# Editing a minibinder against endoribonuclease YbeY

The target is endoribonuclease YbeY from Candidatus Kinetoplastibacterium.

Target sequence: MNSNQKNNKTSIKLNFQYEDKNIFITEKLLRTWVKKSINISFLHCPYICNKISLNIRIVDEREIRELNRTFRKKDNGTNVITFEYGIENGCLSGDIIICFSIVKIEAIQQKKTFQDHAAHITIHGVLHALGFDHLNSEDAVKMESMEIEILNKFNIKNPYL

Starting minibinder sequence: MDIYEALGIKKPGFKIVYHEVLKLVRELLGKKVSKEEIKEIAKEHVRVARKFGILDTDLSDEEVLDRLADAIIKKLQ

Predicted complex (target, then binder):
Amino acid sequence: MNSNQKNNKTSIKLNFQYEDKNIFITEKLLRTWVKKSINISFLHCPYICNKISLNIRIVDEREIRELNRTFRKKDNGTNVITFEYGIENGCLSGDIIICFSIVKIEAIQQKKTFQDHAAHITIHGVLHALGFDHLNSEDAVKMESMEIEILNKFNIKNPYL
Amino acid sequence: MDIYEALGIKKPGFKIVYHEVLKLVRELLGKKVSKEEIKEIAKEHVRVARKFGILDTDLSDEEVLDRLADAIIKKLQ
């Protein structure tokens, strides 16, 4: 019996950088959320690429605030910053920067478990890095539907209700 | 040219600086941009990226800015 290889599949390269001294979400769990997001998004919107390369950086509040100010011209805290690079040389790539300490505060305020909210924010950031957005009502419905489907695979209820 | 090799950088975070500066140059100017203008746009991006270890290189900021601007000019040609 042959082990199945990645024939006819887009290869996925994930790099994780932990720059927050506190480990809120393990790399193993992050990898699970990210891979599911890629797989489900690919089923609905196949990419014209043979490689997907994402870098995920976990940072504290000080770092994400300064990155948001410098790279987005906003002087506030934010839970996630995404950089979409599109497809170049057959590789779809992006960077996702997440601050789980802010996500934890938000989860308390929204009366969600931290892990459920962290899953949602991670999935949201991945979809943005893959080229989805909320710029108009049609695109927002498509992106939110995909987020809901992905979260459902983890038994996480629709965060938009 | 591989932008990572041109910058002498081994970590994947260099895409943040390169692509964001390239995006800004395309959006803000919409025309031929001098090397000096690109370096001025990128100065704070390079400083902050180095501060947090996103840009991990033995090159000075000036050397990074010089090579980054050359790569962006080449991409826009």
């Amino acid at each position: 019996m042959n082990s199945n290889q990645k024939n006819n599949k887009t290869s996925i390269k994930l790099n994780f950088q932990y720059e927050d001294k506190n480990i809120f979400i393990t790399e193993k769990l992050l990898r699970t959320w990210v891979k599911k997001s890629i797989n489900i998004s690919f089923l609905h919107c196949p990419y014209i690429c043979n490689k997907i390369s994402l870098n995920i950086r976990i940072v504290d509040e000080r770092e994400i605030r300064e990155l948001n100010r410098t790279f987005r011209k906003k002087d506030n805290g934010t839970n996630v910053i995404t950089f979409e690079y599109g497809i170049e040389n057959g590789c779809l790539s992006g960077d996702i920067i997440i601050c789980f300490s802010i996500v934890k505060i938000e989860a308390i305020q929204q009366k969600k478990t931290f892990q459920d909210h962290a899953a949602h924010i991670t999935i949201h950031g991945v979809l943005h890095a893959l080229g989805f957005d909320h710029l108009n009502s049609e695109d927002a419905v498509k992106m939110e539907s995909m987020e809901i489907e992905i979260l459902n695979k983890f038994n996480i209820k629709n965060p938009y209700l | 040219m591989d932008i990572y090799e041109a910058l002498g950088i081994k970590k994947p975070g260099f895409k943040i600086v390169y692509h964001e500066v390239l995006k800004l140059v395309r959006e803000l100017l919409g025309k031929k941009v001098s090397k000096e203008e690109i370096k001025e746009i990128a100065k704070e991006h390079v400083r902050v990226a180095r501060k947090f270890g996103i840009l991990d290189t033995d090159l000075s900021d000036e050397e990074v800015l010089d090579r980054l601007a050359d790569a962006i000019i080449k991409k826009l040609q």

All structures here are computed, and each statement about binding is a prediction drawn from a modeled interface, not a measurement.

## 1. Variant V48A

The edit V48A decreases predicted affinity. Val48, in the binder's third helix, rests against Glu66 and Thr70 on a target helix, whereas alanine reaches only Thr70. Target Glu66 also loses its salt bridge with binder Arg47 and its packing with binder Lys51. A lone methyl group probably leaves this space underfilled. The starting design remains the parent sequence.

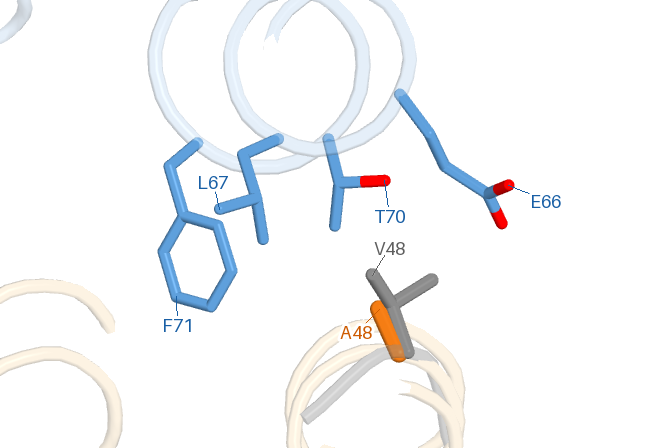
V48A near target Glu66, Leu67, Thr70 and Phe71, with the old side chain in gray, the new one in orange and target residues in blue. In every panel, a dashed line is a polar contact in that particular model; the description keeps to bonds found in a majority of the models.

## 2. Variant H45Y

With H45Y, predicted affinity increases. Both histidine and tyrosine at this third-helix position lie against target Thr70 and Phe71, while binder Val48 slips out of contact with target Glu66. Since position 45 keeps the same partners, the gain may come from a larger, more hydrophobic ring covering them better. H45Y becomes part of the parent sequence.

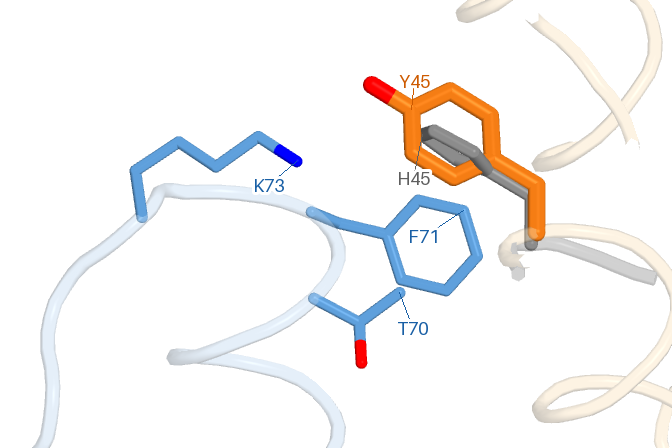
H45Y beside target Thr70, Phe71 and Lys73.

## 3. Variant K75R

Predicted affinity is essentially unchanged by K75R. Lys75, in the binder's fourth helix, forms a salt bridge with target Glu88, and arginine preserves it. Either positively charged side chain appears to serve, and the parent sequence keeps lysine.

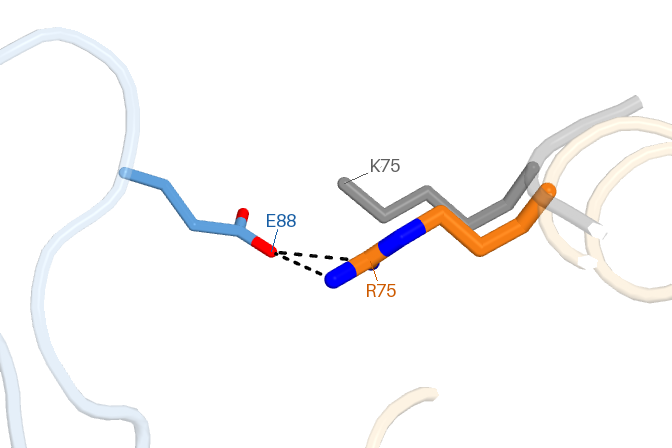
K75R beside target Glu88.

## 4. Variant V48L

V48L brings a large decrease in predicted affinity. Valine in the current parent sequence contacts target Thr70, and leucine extends to Glu66 as well. Binder Tyr45 gains a hydrogen bond to target Lys73, but Glu66 loses the Arg47 salt bridge and the Lys51 packing. With alanine also unfavorable, the site seems to require something close to valine's size and shape, so Val48 stays.

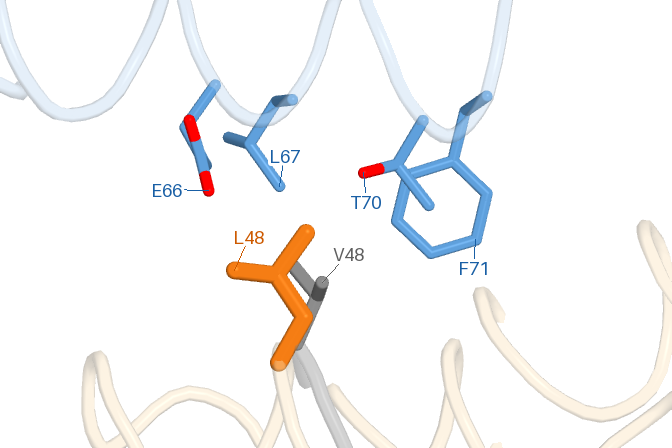
V48L among target Glu66, Leu67, Thr70 and Phe71.

## 5. Variant Y45F

The edit Y45F leaves predicted affinity about where it was. Phenylalanine lacks tyrosine's hydroxyl group but meets the same target residues, Thr70 and Phe71. This suggests that the six-membered ring provides the useful interaction. The parent sequence retains Tyr45.

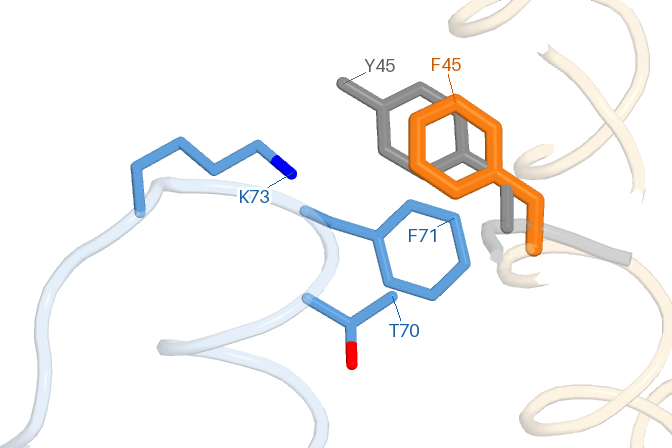
Y45F near target Thr70, Phe71 and Lys73.

## 6. Variant I54V

After I54V, predicted affinity decreases sharply. Ile54 sits in the loop following the binder's third helix, where it touches both Arg57 on a target strand and Leu67 on a target helix. Valine, one carbon shorter, keeps Arg57 but no longer reaches Leu67, and binder Lys51 stops packing against target Glu66. The missing hydrophobic contact with Leu67 is a likely cause. The edit is discarded.

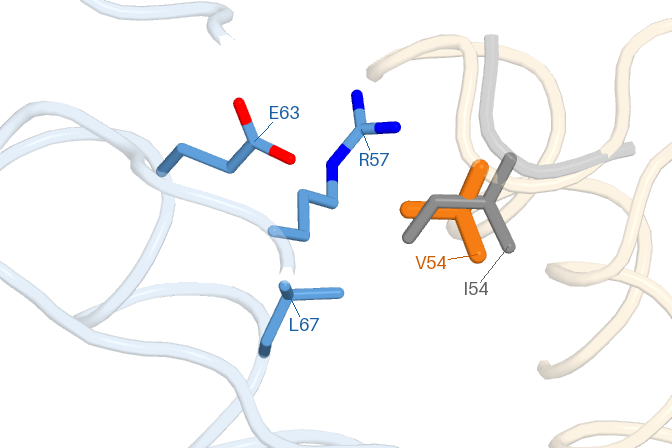
I54V near target Arg57, Glu63 and Leu67.

## 7. Variant F14Y

F14Y makes no appreciable difference to predicted affinity. Position 14 lies in the loop before the binder's second helix, and neither phenylalanine nor tyrosine stays in contact with the target. The added hydroxyl apparently has nothing to engage, and the edit is not carried forward.

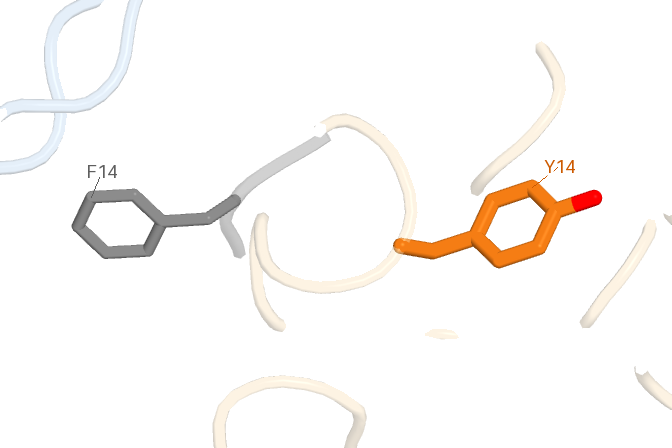
F14Y, with the old binder superimposed on the new pose and no target residue near enough to draw.

## 8. Variant K51Y

Predicted affinity holds steady with K51Y. Lys51, in the binder's third helix, lies along target Glu66 and forms a salt bridge with it. Tyrosine gives this up for a hydrogen bond to target Arg62. Binder Arg47 also loses its salt bridge to Glu66, and binder Glu44 comes near that like-charged residue.

The new hydrogen bond may offset the losses, or these charge pairs may contribute little. Either way, losing them need not be costly, so they are a doubtful explanation for the results at position 48. Lys51 is retained.

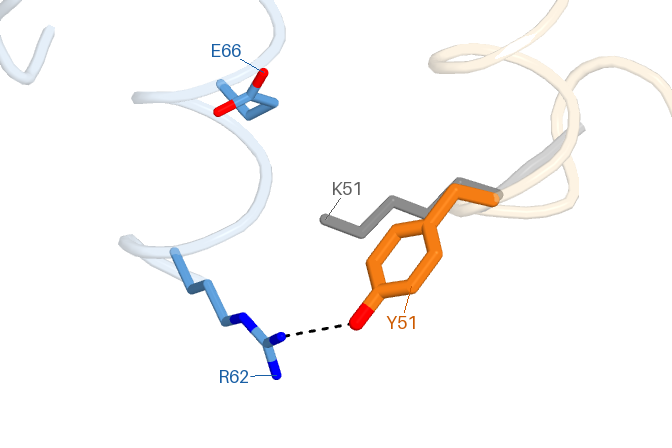
K51Y beside target Arg62 and Glu66.

## 9. Variant F52M

A large decrease in predicted affinity follows F52M. Phe52, in the binder's third helix, packs against target Glu63 and Glu66 and makes a backbone hydrogen bond with Arg57. Methionine keeps all of these partners. Target Glu66 loses the Arg47 salt bridge and Lys51 packing, but K51Y tolerated similar losses, so the contacts alone do not explain the drop. A rigid, flat ring may fit this surface better than a flexible chain. Phe52 stays.

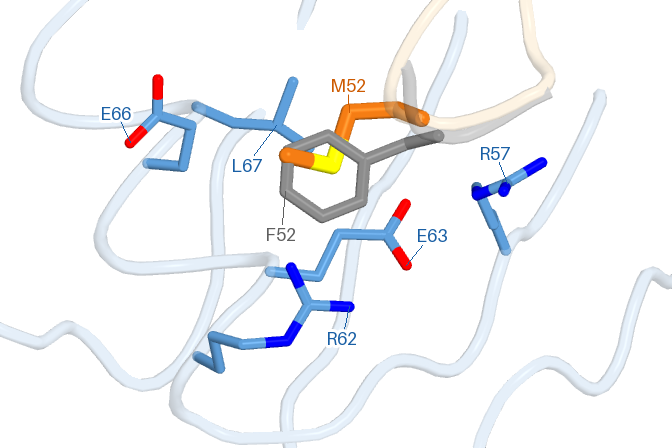
F52M among target Arg57, Arg62, Glu63, Glu66 and Leu67.

## 10. Variant P12F

The edit P12F has little effect on predicted affinity. Pro12, in the loop before the binder's second helix, only grazes target Asn15 and Gln17, while phenylalanine settles against target Asn55. Setting a ring against this polar strand residue seems to offer no net benefit, and the parent sequence keeps proline.

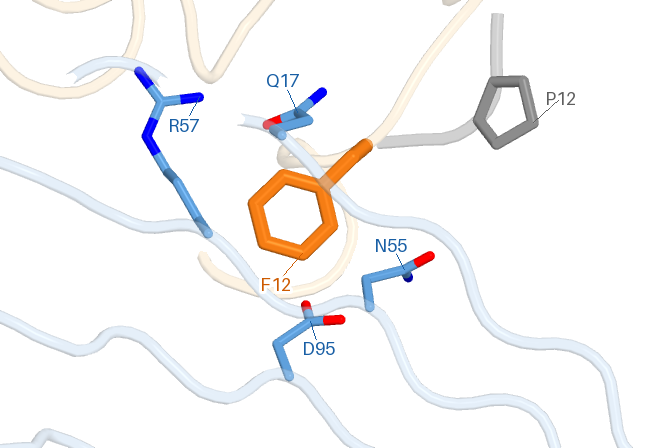
P12F near target Gln17, Asn55, Arg57 and Asp95, with the old binder superimposed on the new pose.

## 11. Variant F14L

F14L increases predicted affinity. Where phenylalanine made no lasting contact, leucine nestles against Asn55, Arg57, Asp95 and Ile97 on the target's strands. Nearby, binder Ile16 gains a backbone hydrogen bond with target Asp95, and binder Val17 gains contact with target Phe71.

The smaller, branched side chain probably fits a space that neither phenylalanine nor tyrosine can use, letting the loop seat more closely. Ile97 and the carbon-rich stem of Arg57 offer suitable nonpolar surface. The parent sequence now carries F14L/H45Y.

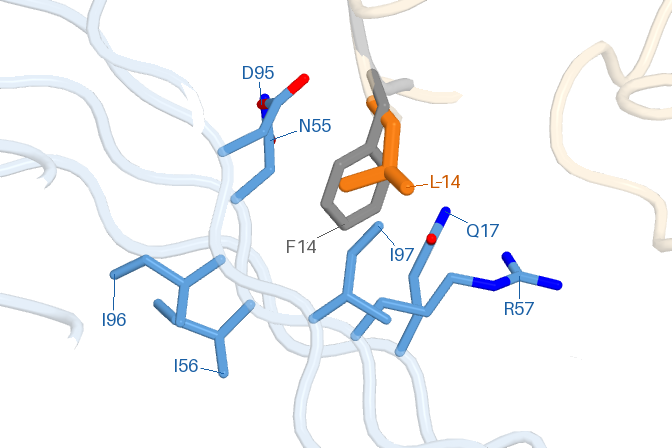
F14L near target residues including Asn55, Arg57, Asp95 and Ile97.

## 12. Variant E20H

Predicted affinity increases with E20H. Glu20, in the binder's second helix, contacts target Phe71 and Phe83 and forms a salt bridge with target Arg72. Histidine retains only Phe71, while binder Lys23 no longer sits close to the like-charged Arg72.

The shorter set of contacts does not by itself account for the gain. A largely neutral ring may suit these aromatic surroundings better than a carboxylate, which is costly to shield from water, and reduced repulsion may help. The parent sequence becomes F14L/E20H/H45Y.

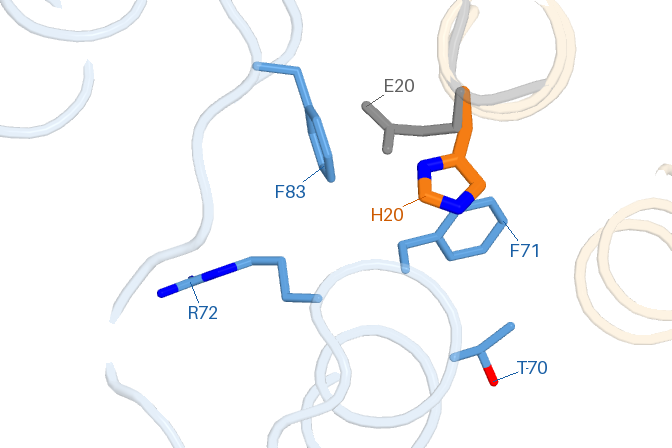
E20H near target Thr70, Phe71, Arg72 and Phe83.

## 13. Variant I16W

With I16W, predicted affinity decreases steeply. Ile16, in the binder's second helix, fits against target Phe71, Phe83 and Asp95, and makes backbone hydrogen bonds with Tyr85 and Asp95. Tryptophan adds contact with target Leu67 but loses those hydrogen bonds. Binder Pro12 also loses its backbone bonds to target Asn15 and Gln17, and binder Leu14 separates from target Ile97. The bulky indole likely pries the neighboring loop away from the target's strands, so the edit is dropped.

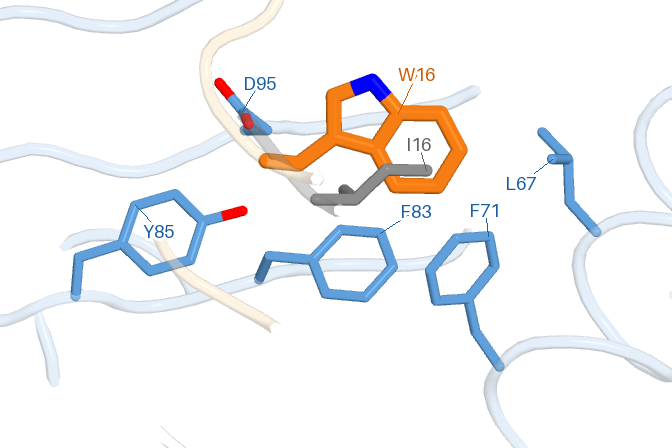
I16W among target Leu67, Phe71, Phe83, Tyr85 and Asp95.

## 14. Variant K15R

K15R leaves predicted affinity roughly unchanged. This binder loop residue engages target Asp95 through a backbone hydrogen bond, which arginine maintains. Exchanging one long, positive side chain for another appears to matter little here, and lysine stays.

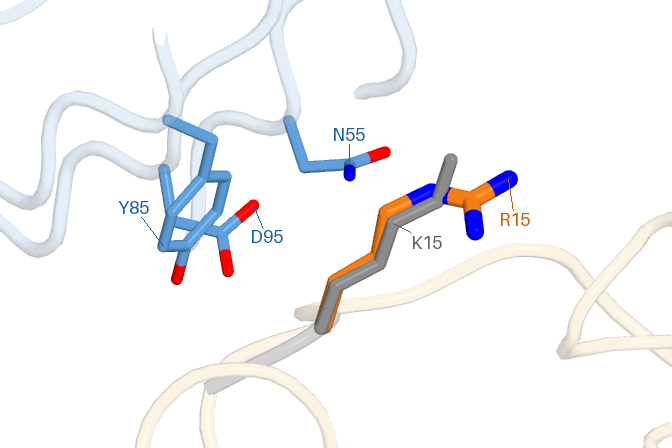
K15R near target Asn55, Tyr85 and Asp95.

## 15. Variant K15I

Predicted affinity neither increases nor decreases appreciably with K15I. Isoleucine preserves the backbone hydrogen bond with target Asp95 and adds packing against target Tyr85, while binder Pro12 loses its backbone bond to target Asn15. Because charged and hydrophobic residues perform alike, position 15 seems to contribute mainly through its backbone. The parent sequence is unchanged.

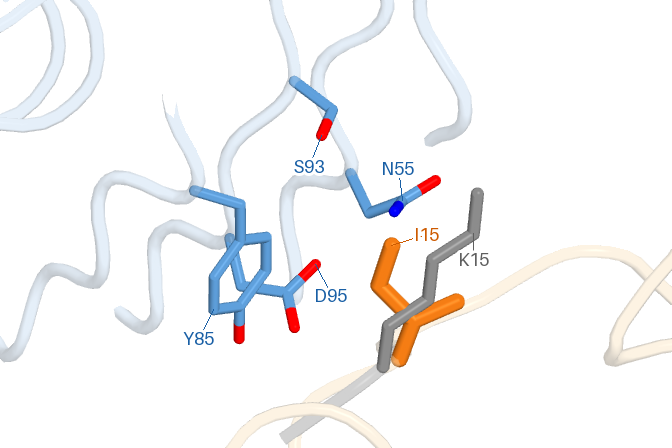
K15I near target Asn55, Tyr85, Ser93 and Asp95.

## 16. Variant Y45D

The edit Y45D decreases predicted affinity. In the current parent sequence, Tyr45 covers target Thr70 and Phe71 and hydrogen bonds to target Lys73. Aspartate touches only Phe71 and forms no salt bridge with Lys73. A short, charged side chain is probably a poor substitute for a ring on this patch, and tyrosine is kept.

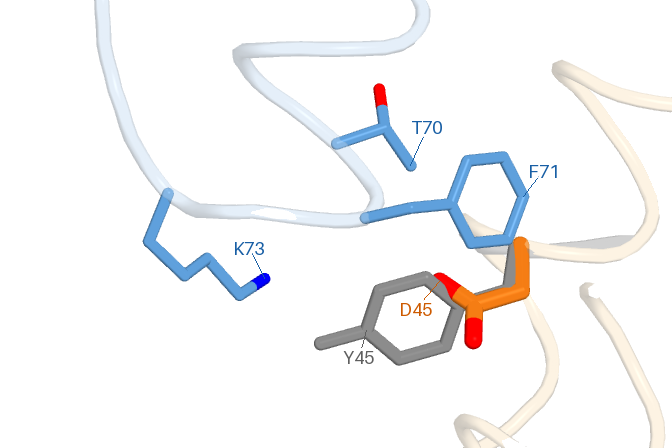
Y45D beside target Thr70, Phe71 and Lys73.

## 17. Variant F52M

Tested in the F14L/E20H/H45Y background, F52M again causes a large decrease in predicted affinity. Methionine maintains phenylalanine's contacts with target Arg57, Glu63 and Glu66, and also reaches Leu67. However, binder Lys51 loses its packing and salt bridge with Glu66, and binder Pro12 loses its backbone bond to target Gln17. The same outcome in different backgrounds supports the inference that the ring's shape matters. Phe52 remains.

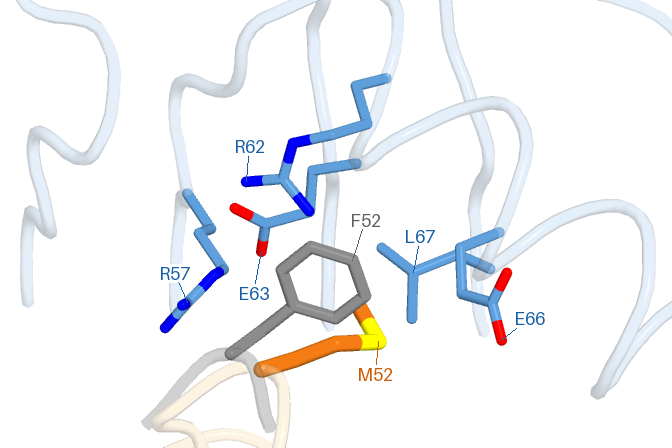
F52M in the F14L/E20H/H45Y background, among target Arg57, Arg62, Glu63, Glu66 and Leu67.

## 18. Variant V48Y

Predicted affinity decreases greatly with V48Y. Valine here contacts target Glu66 and Thr70, and tyrosine spreads onto Leu67 and Phe71 too. Elsewhere the binder loses its Ile16 backbone bond to Asp95, its Val17 contact with Phe71 and its Lys51 packing against Glu66. The large ring seems to crowd the interface and displace other binder residues, consistent with a site that suits valine better than smaller or larger side chains. The edit is set aside.

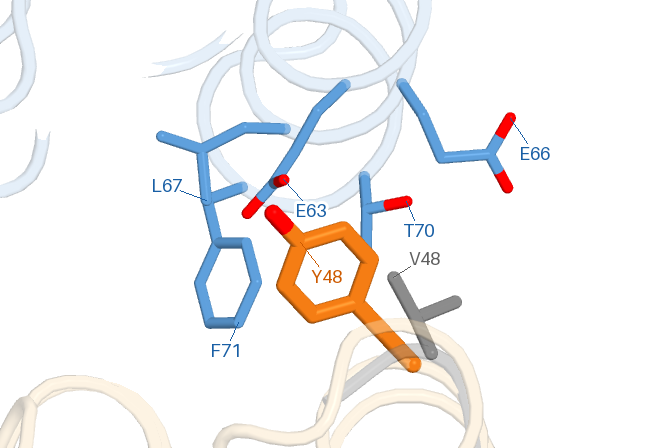
V48Y among target Glu63, Glu66, Leu67, Thr70 and Phe71.

## 19. Variant Y45F

In the F14L/E20H/H45Y background, Y45F leaves predicted affinity about the same. Phenylalanine preserves the packing against target Thr70 and Phe71 but cannot make tyrosine's hydrogen bond to target Lys73. That bond therefore appears dispensable, and the ring again seems to be what counts. The parent sequence keeps Tyr45.

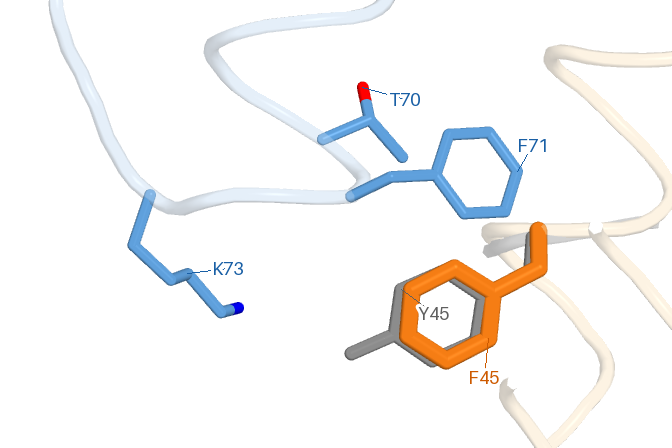
Y45F in the F14L/E20H/H45Y background, beside target Thr70, Phe71 and Lys73.

## The resulting design

The best design is F14L/E20H/H45Y. Its predicted affinity shows a large increase over the starting sequence, and its interface is modeled with confidence.

Final sequence: MDIYEALGIKKPGLKIVYHHVLKLVRELLGKKVSKEEIKEIAKEYVRVARKFGILDTDLSDEEVLDRLADAIIKKLQ

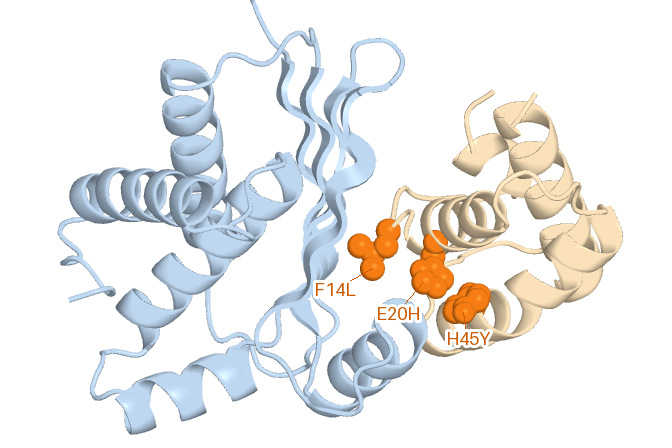
The final complex, with the target in pale blue, the binder in pale orange and the side chains that differ from the start as orange spheres.

## What the predictions favor for this target

Along the target's strands, the predictions favor a closely seated binder segment from Pro12 to Ile16, making backbone hydrogen bonds with target Asn15, Gln17, Asn55, Tyr85 and Asp95. Leucine is preferred to an aromatic residue at binder position 14, against target Arg57 and Ile97. Isoleucine suits position 16, beside target Phe71 and Phe83, and histidine is preferred to glutamate at position 20, also beside Phe71.

Along the target helix spanning Glu63 to Phe71, the predictions favor tyrosine or phenylalanine at binder position 45, valine at 48 and phenylalanine at 52. Isoleucine at 54 supplies the length to reach target Leu67. Binder positions 12, 15, 51 and 75 tolerate the edits tried, with no predicted gain.

The changes to avoid are extra bulk at positions 16 and 48, shorter side chains at 48 and 54, methionine at 52 and aspartate at 45. Overall, predicted affinity appears to depend more on side chains that fit closely and leave the backbone hydrogen bonds intact than on individual salt bridges or on touching more of the target.